Tuning a helical minibinder against a SWIM-type domain protein

The target was a SWIM-type domain-containing protein from Nocardioides, possibly just one domain of it. Its binding site spanned helices and loops, mixing aromatic side chains with many acidic ones.

Target sequence: MSRTFPRIEPRRSAAVRTWWARAVASALEEAAYDPDDLKKGAGLARRGEVGQIELEAGRVVAAVMERGDAFTVTVTVPVMDAEEAQAFAEVVGAGAGWVGSLLRGDVPASLDEALEEAGVELLPYGGLTATCGCDAWVDPCRHALAVLTQVAWLVEADPLVLLHLRGLERADLVARLAGPPEESASDSADWEGDLPDVEVAVEAAEQAAALLVDIVEPVDGATESLHGEE

The starting binder had 78 residues and three helices: QEELEFFRKYWEEKYERALERAEEKAKKGADPEEIKKRLKYIEKRYLEKMYEFNPGGDDDESYEEFRRRRRRRRLRRQ

Predicted structure:
């Protein structure tokens, strides 16, 4: 599924502050060959020279304006396979309240530590590739770096954007947290949240799924029912 | 490991493409000294990455140790 983000107005700083968004910022910084390209890319992003961003699993497309020319940039990112997606879901589901926090756009520091311990990477090193029609010496070029800088901003504003880019959408995350149906489980929506280690996550996921029909405002009810399942 | 070998190939391909682009620029009459400067910087970066992703070149660094080192570097940037 593709998401479209309107052109971002000029802003003062290219920096992101959350550890989740820094996964994107670090990946683009590590992929860059030339620090000058990083500076120029950040400048293009800050000045609002990146157009509408189209984002889907594994791919980002945007036009970048420079000196009166338009350059179409396509960035490709690895999509999580089933094993990676499952491992991520298991980590998120293991911590009390982590699913609810993530769905509300919060990224708890303890989740960062848990992902590191489990060896789960939000954005694998070396996975970023880009195409652009400019005369750059290497990829990613300064235009691709501008696009990726703004992707880091989008991810900071909504952490689920990164999961979407990695191919793990909200509904898929919710389904994995619910686990496989038990032998008597029916096709009904009332999942019997008998996930071995993630009953809080199941309740949060069910509640978030119900709210997806409307404005998302997760209720913290999932936290009250956690303690008894241990 | 396989991920480290993938990263090394990734940077090798980037370096090879830079060499191809350098040849194109030379055909179009670009300043040879400017081409030389750019290629030296690109080569330096390439060698730094090849060293960084050496899957046991500095003795037995485990993949887990490599990931911890890379993560610590990311957290210290900025």
């Amino acid at each position: 599924m593709s998401r479209t983000f309107p052109r971002i107005e000029p802003r003062r700083s290219a920096a992101v502050r959350t550890w989740w968004a820094r996964a994107v910022a670090s990946a683009l910084e590590e992929a860059a060959y030339d620090p000058d390209d990083l500076k120029k890319g950040a400048g293009l992003a800050r000045r609002g020279e990146v157009g509408q961003i189209e984002l889907e699993a594994g791919r980002v497309v945007a036009a970048v304006m420079e000196r009166g020319d338009a350059f179409t940039v396509t960035v490709t990112v690895p999509v999580m396979d089933a094993e990676e997606a499952q491992a991520f879901a298991e980590v998120v589901g293991a911590g009390a309240g982590w699913v609810g926090s993530l769905l509300r756009g919060d990224v708890p520091a303890s989740l960062d530590e848990a992902l590191e311990e489990a060896g789960v990477e939000l954005l694998p090193y070396g996975g970023l590739t880009a195409t652009c029609g400019c005369d750059a010496w290497v990829d990613p070029c300064r235009h691709a770096l501008a696009v990726l800088t703004q992707v880091a901003w989008l991810v900071e504003a909504d952490p689920l954007v990164l999961l979407h880019l990695r191919g793990l959408e909200r509904a898929d995350l919710v389904a994995r947290l619910a686990g496989p149906p038990e032998e008597s489980a029916s096709d009904s929506a009332d999942w019997e949240g008998d996930l071995p280690d993630v009953e809080v996550a199941v309740e949060a996921a069910e509640q978030a799924a119900a709210l997806l029909v409307d404005i998302v405002e997760p209720v913290d009810g999932a936290t009250e029912s956690l303690h008894g399942e241990e | 490991q396989e991920e480290l070998e993938f990263f090394r190939k990734y940077w090798e391909e980037k370096y090879e493409r830079a060499l191809e682009r350098a040849e194109e620029k030379a055909k179009k009459g670009a300043d040879p000294e400017e081409i030389k400067k750019r290629l030296k910087y690109i080569e330096k970066r390439y060698l730094e990455k090849m060293y960084e992703f050496n899957p046991g070149g500095d003795d037995d660094e485990s993949y887990e140790e490599f990931r911890r080192r890379r993560r610590r570097r990311r957290l210290r940037r900025q």

Each variant was built on the best design so far, called the baseline, and compared with it. All structures and binding effects here were computed, and would need confirming by experiment.

The first variant was I35V+R38N, in the binder's second helix. Both original residues rested against target W137, and R38 also formed a salt bridge with target D34. The modelled interaction became much stronger, and this became the baseline. V35 and N38 still met W137. The bridge to D34 was gone, but binder E34 now reached W137 and binder R21 paired with target D139. Smaller side chains may have let the helices settle better around that loop, though neither substitution was tested alone.

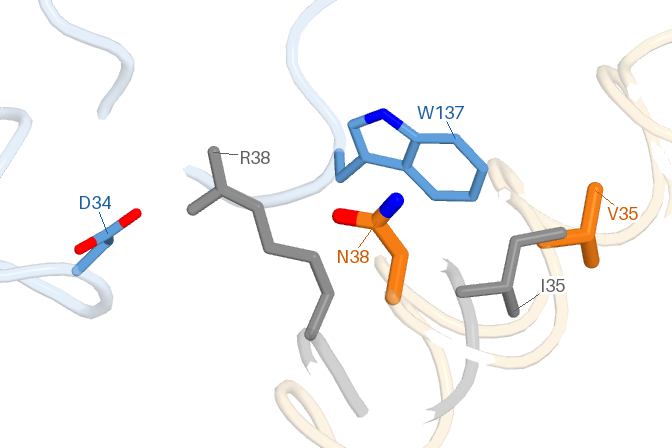
I35V+R38N beside target D34 and W137, with old side chains in gray, new ones in orange and target residues in blue. Only one of the repeated predictions is pictured each time, with dashes for its possible hydrogen bonds; a bond that most other predictions lack is treated as absent in the text.

Q78V changed the binder's C-terminal residue, which had no lasting contact with the target. The variant scored about level with the baseline and was not kept. Valine found no steady partner either, which probably explains the indifference.

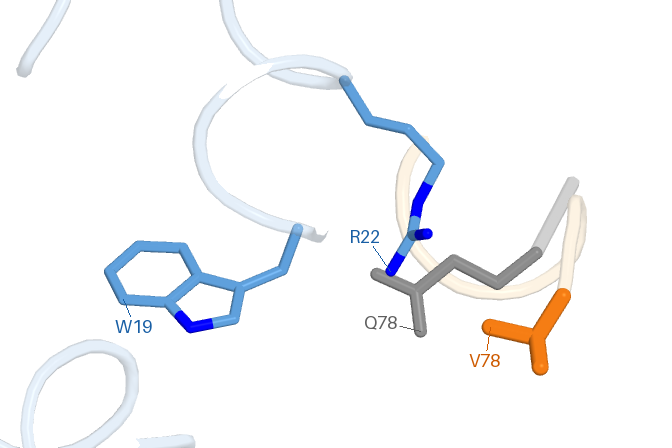
Q78V with target W19 and R22.

K25A shortened a first-helix lysine that lay against target W137 and hydrogen-bonded to the backbone of D135. It scored far below the baseline. Alanine only grazed W137, and binder R21 lost its bridge to target D139, although binder K14 gained one. Lysine likely suited this spot because its long carbon chain could cover the ring while its amine reached the backbone.

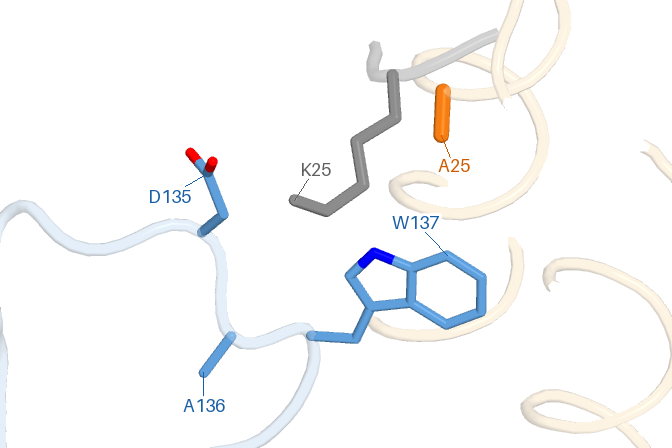
K25A with target D135, A136 and W137.

In the third helix, Y63N replaced a tyrosine that hydrogen-bonded to target E121. The modelled interaction was essentially unchanged, so the baseline stood. Asparagine made no stable contact, suggesting that the bond was dispensable.

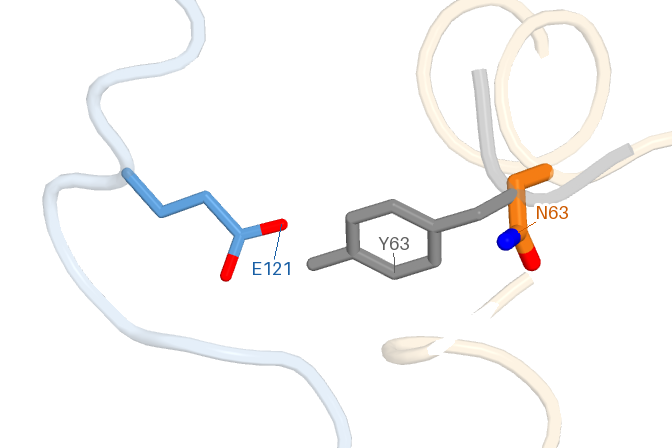
Y63N with target E121.

K14I+R17V altered two first-helix residues. K14 had leaned on target Y33 and bonded to the backbone of A31, while R17 formed a salt bridge with target D139. This variant fell far below the baseline. It could not be placed reliably on the target, so its contacts were unknown. Removing two positive charges near an acidic loop was a plausible cause, but their effects could not be separated.

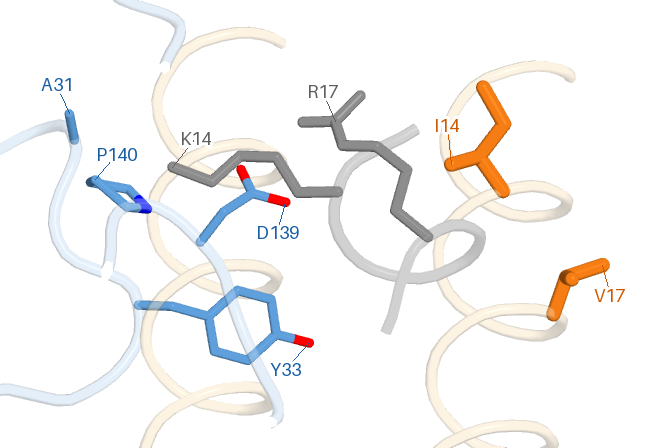
K14I+R17V overlaid on the earlier design's pose, with target A31, Y33, D139 and P140.

K14W changed only the lysine that met target A31 and Y33. The modelled interaction weakened sharply. Tryptophan instead touched target V138 and hydrogen-bonded to D139, while binder W11 lost its packing against target Y33. The bulky ring seemingly gained its contacts at the expense of the surrounding fit.

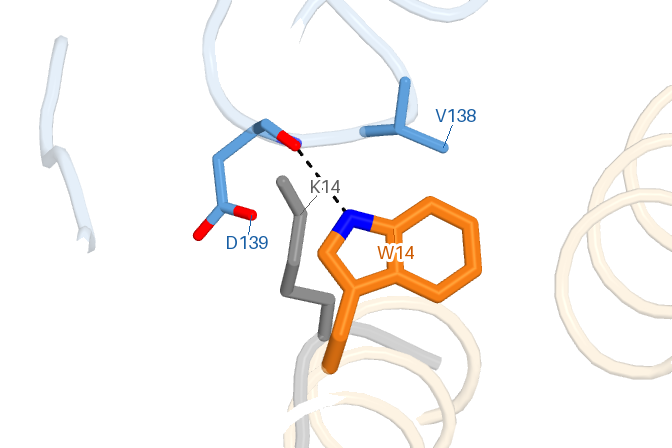
K14W with target V138 and D139, the old binder overlaid on the new pose.

R17T+Y46F replaced the arginine paired with target D139 and a second-helix tyrosine that just brushed target Y33. The pair scored below the baseline. F46 sat more fully against Y33, but T17 had no steady partner. The lost salt bridge may have outweighed the added packing.

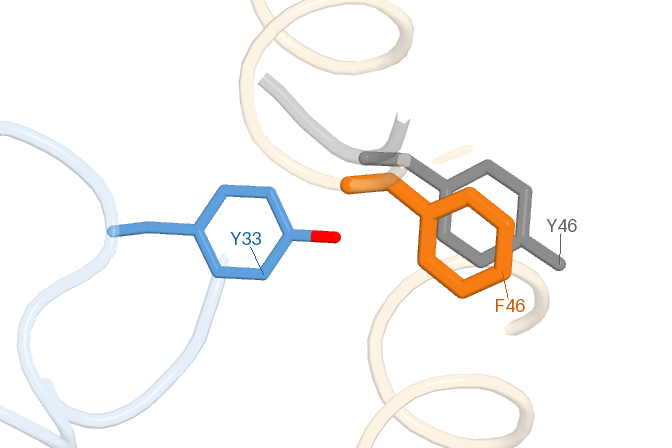
The Y46F substitution with target Y33.

R17S+A22F exchanged the same arginine along with a first-helix alanine that sat against target W137. The result was a much weaker modelled interaction. F22 touched both W137 and V138, while serine made no lasting contact. Either the missing bridge to D139 or crowding by the new ring could have been responsible.

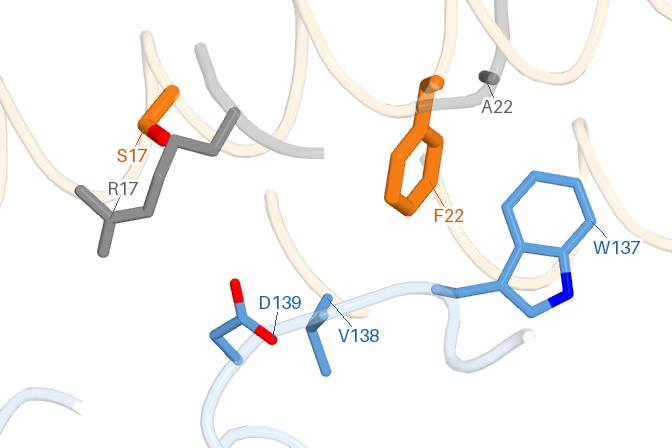
R17S+A22F with target W137, V138 and D139.

Y10N+R21N also changed the first helix. Y10 had lain over target G126 and bonded to the backbone of L128, and R21 had paired with target D139. The variant landed far below the baseline. Both asparagines found hydrogen bonds to the target backbone, N10 at G126 and N21 at A136. These apparently could not make up for losing both an aromatic surface and a salt bridge.

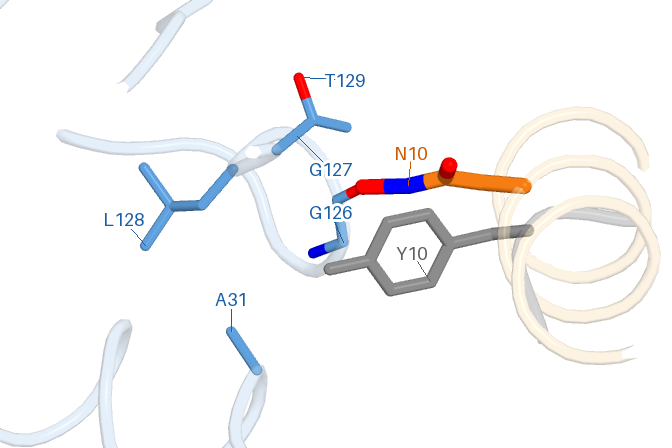
The Y10N substitution with target A31, G126, G127, L128 and T129.

E3Y replaced a glutamate near the binder's N-terminus that had no steady target contact in the baseline. The modelled interaction grew stronger, and E3Y joined I35V+R38N in the new baseline. Tyrosine made no steady contact either, so the contacts did not explain the gain. E3 had been near target E121 in the starting design, making relief of charge repulsion one possibility.

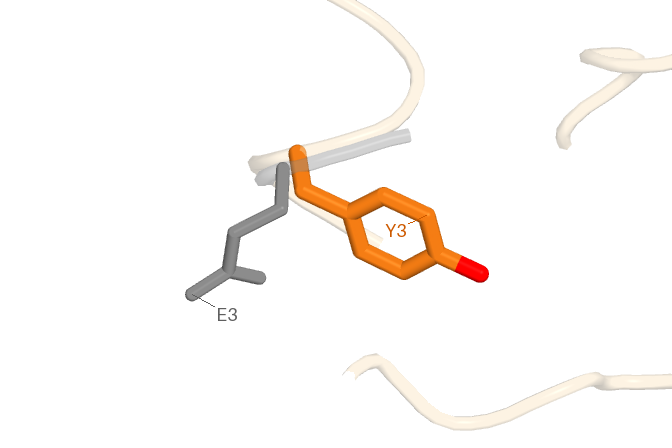
E3Y, with no target residue close enough to draw.

R74Y swapped a third-helix arginine that lay along target R22, A23 and S26 and formed a salt bridge with D112. It scored far below the new baseline. Tyrosine held none of those contacts, and binder R67 lost its bonds to target E116. Arginine's reach and charge probably helped hold this helix against the target.

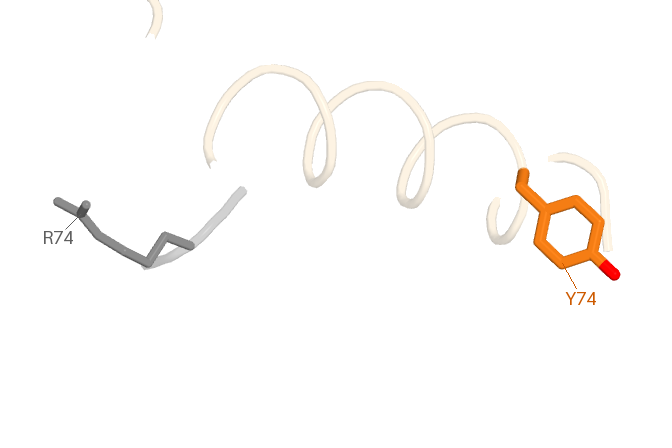
R74Y, with the old binder overlaid on the new pose and no target residue close enough to draw.

In the same helix, R67K replaced an arginine that touched target E121 and bonded to both the side chain and backbone of E116. The modelled interaction got weaker. Lysine still touched E121, but bonded to the backbone of target G119 and let go of E116. Positive charge alone seemed insufficient, perhaps because arginine's broader tip can donate hydrogen bonds to several groups at a longer reach.

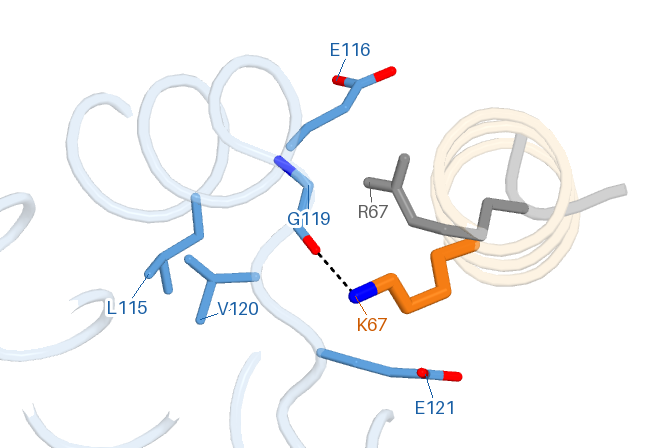
R67K with target L115, E116, G119, V120 and E121.

F7L changed a first-helix phenylalanine that rested on target Y125. This one scored below the baseline. Leucine also touched Y125, so the contacts offered no clear explanation, though a flat ring may fit that tyrosine better than a branched chain.

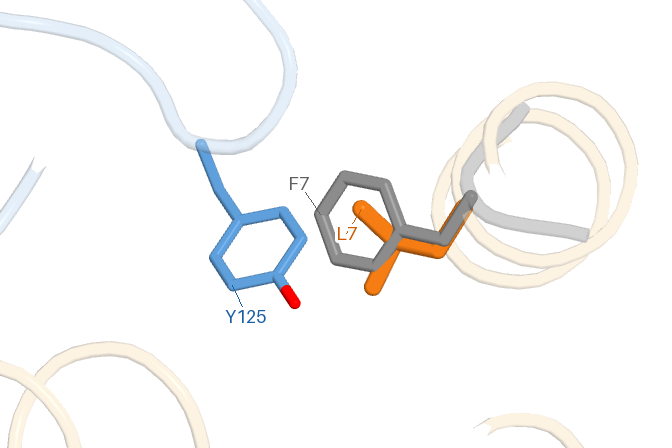
F7L with target Y125.

F53Y added a hydroxyl to a phenylalanine in a binder loop, another residue that met target Y125. It weakened the modelled interaction. Y53 hydrogen-bonded to target E30 and left Y125, which also lost its hydrogen bond with binder W11. The hydroxyl may have drawn the ring out of a better position.

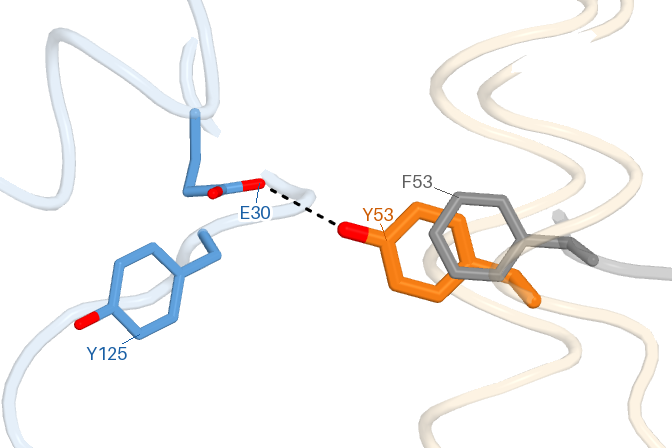
F53Y with target E30 and Y125.

F53Q replaced that same ring against target Y125 with a flexible polar chain. The variant came in below the baseline. Glutamine made no lasting contact. Both replacements at this position gave up Y125, suggesting that its nonpolar packing mattered.

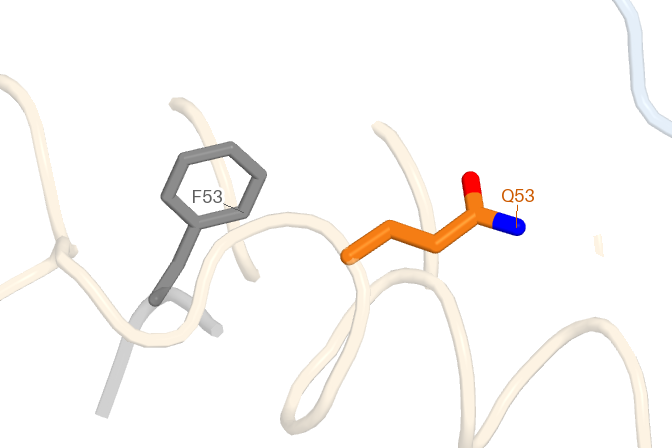
F53Q, with the old binder overlaid on the new pose and no target residue close enough to draw.

The best design overall was E3Y+I35V+R38N, which scored far above the start and had a confidently predicted interface.

Final sequence: QEYLEFFRKYWEEKYERALERAEEKAKKGADPEEVKKNLKYIEKRYLEKMYEFNPGGDDDESYEEFRRRRRRRRLRRQ

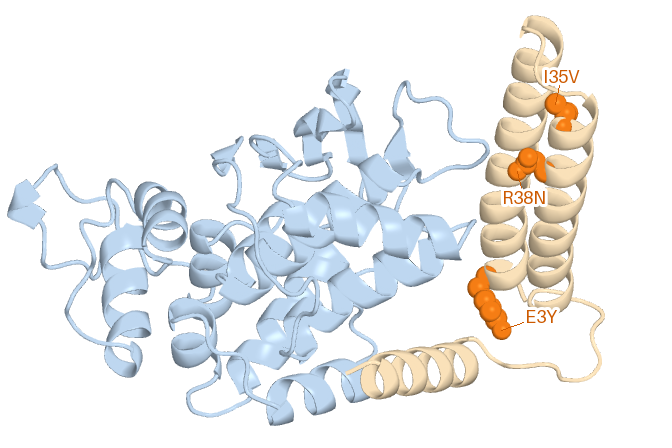
The final complex, with the target in pale blue, the binder in pale orange and the side chains changed from the start as orange spheres.

The predictions favored a binder that covered the target's aromatic residues and met its acidic ones with arginines. Target W137 was surrounded by binder A22, K25, V35, N38 and I42, with a long side chain preferred at 25 and a compact pair at 35 and 38. Target Y33 was covered by binder W11, K14, I42 and R45, while target Y125 was best served by phenylalanine at binder positions 7 and 53. Binder R67 and R74 paired with target E116 and D112, respectively. Binder R17 and R21 also appeared valuable against target D139, although they were only changed alongside other residues.

The models preferred tyrosine to glutamate at binder position 3 and tolerated the substitutions at 63 and 78. They disfavored replacing the arginines at 17, 21, 67 and 74, putting a bulky ring at 14, or adding polarity at 53, even when the replacement made a new hydrogen bond.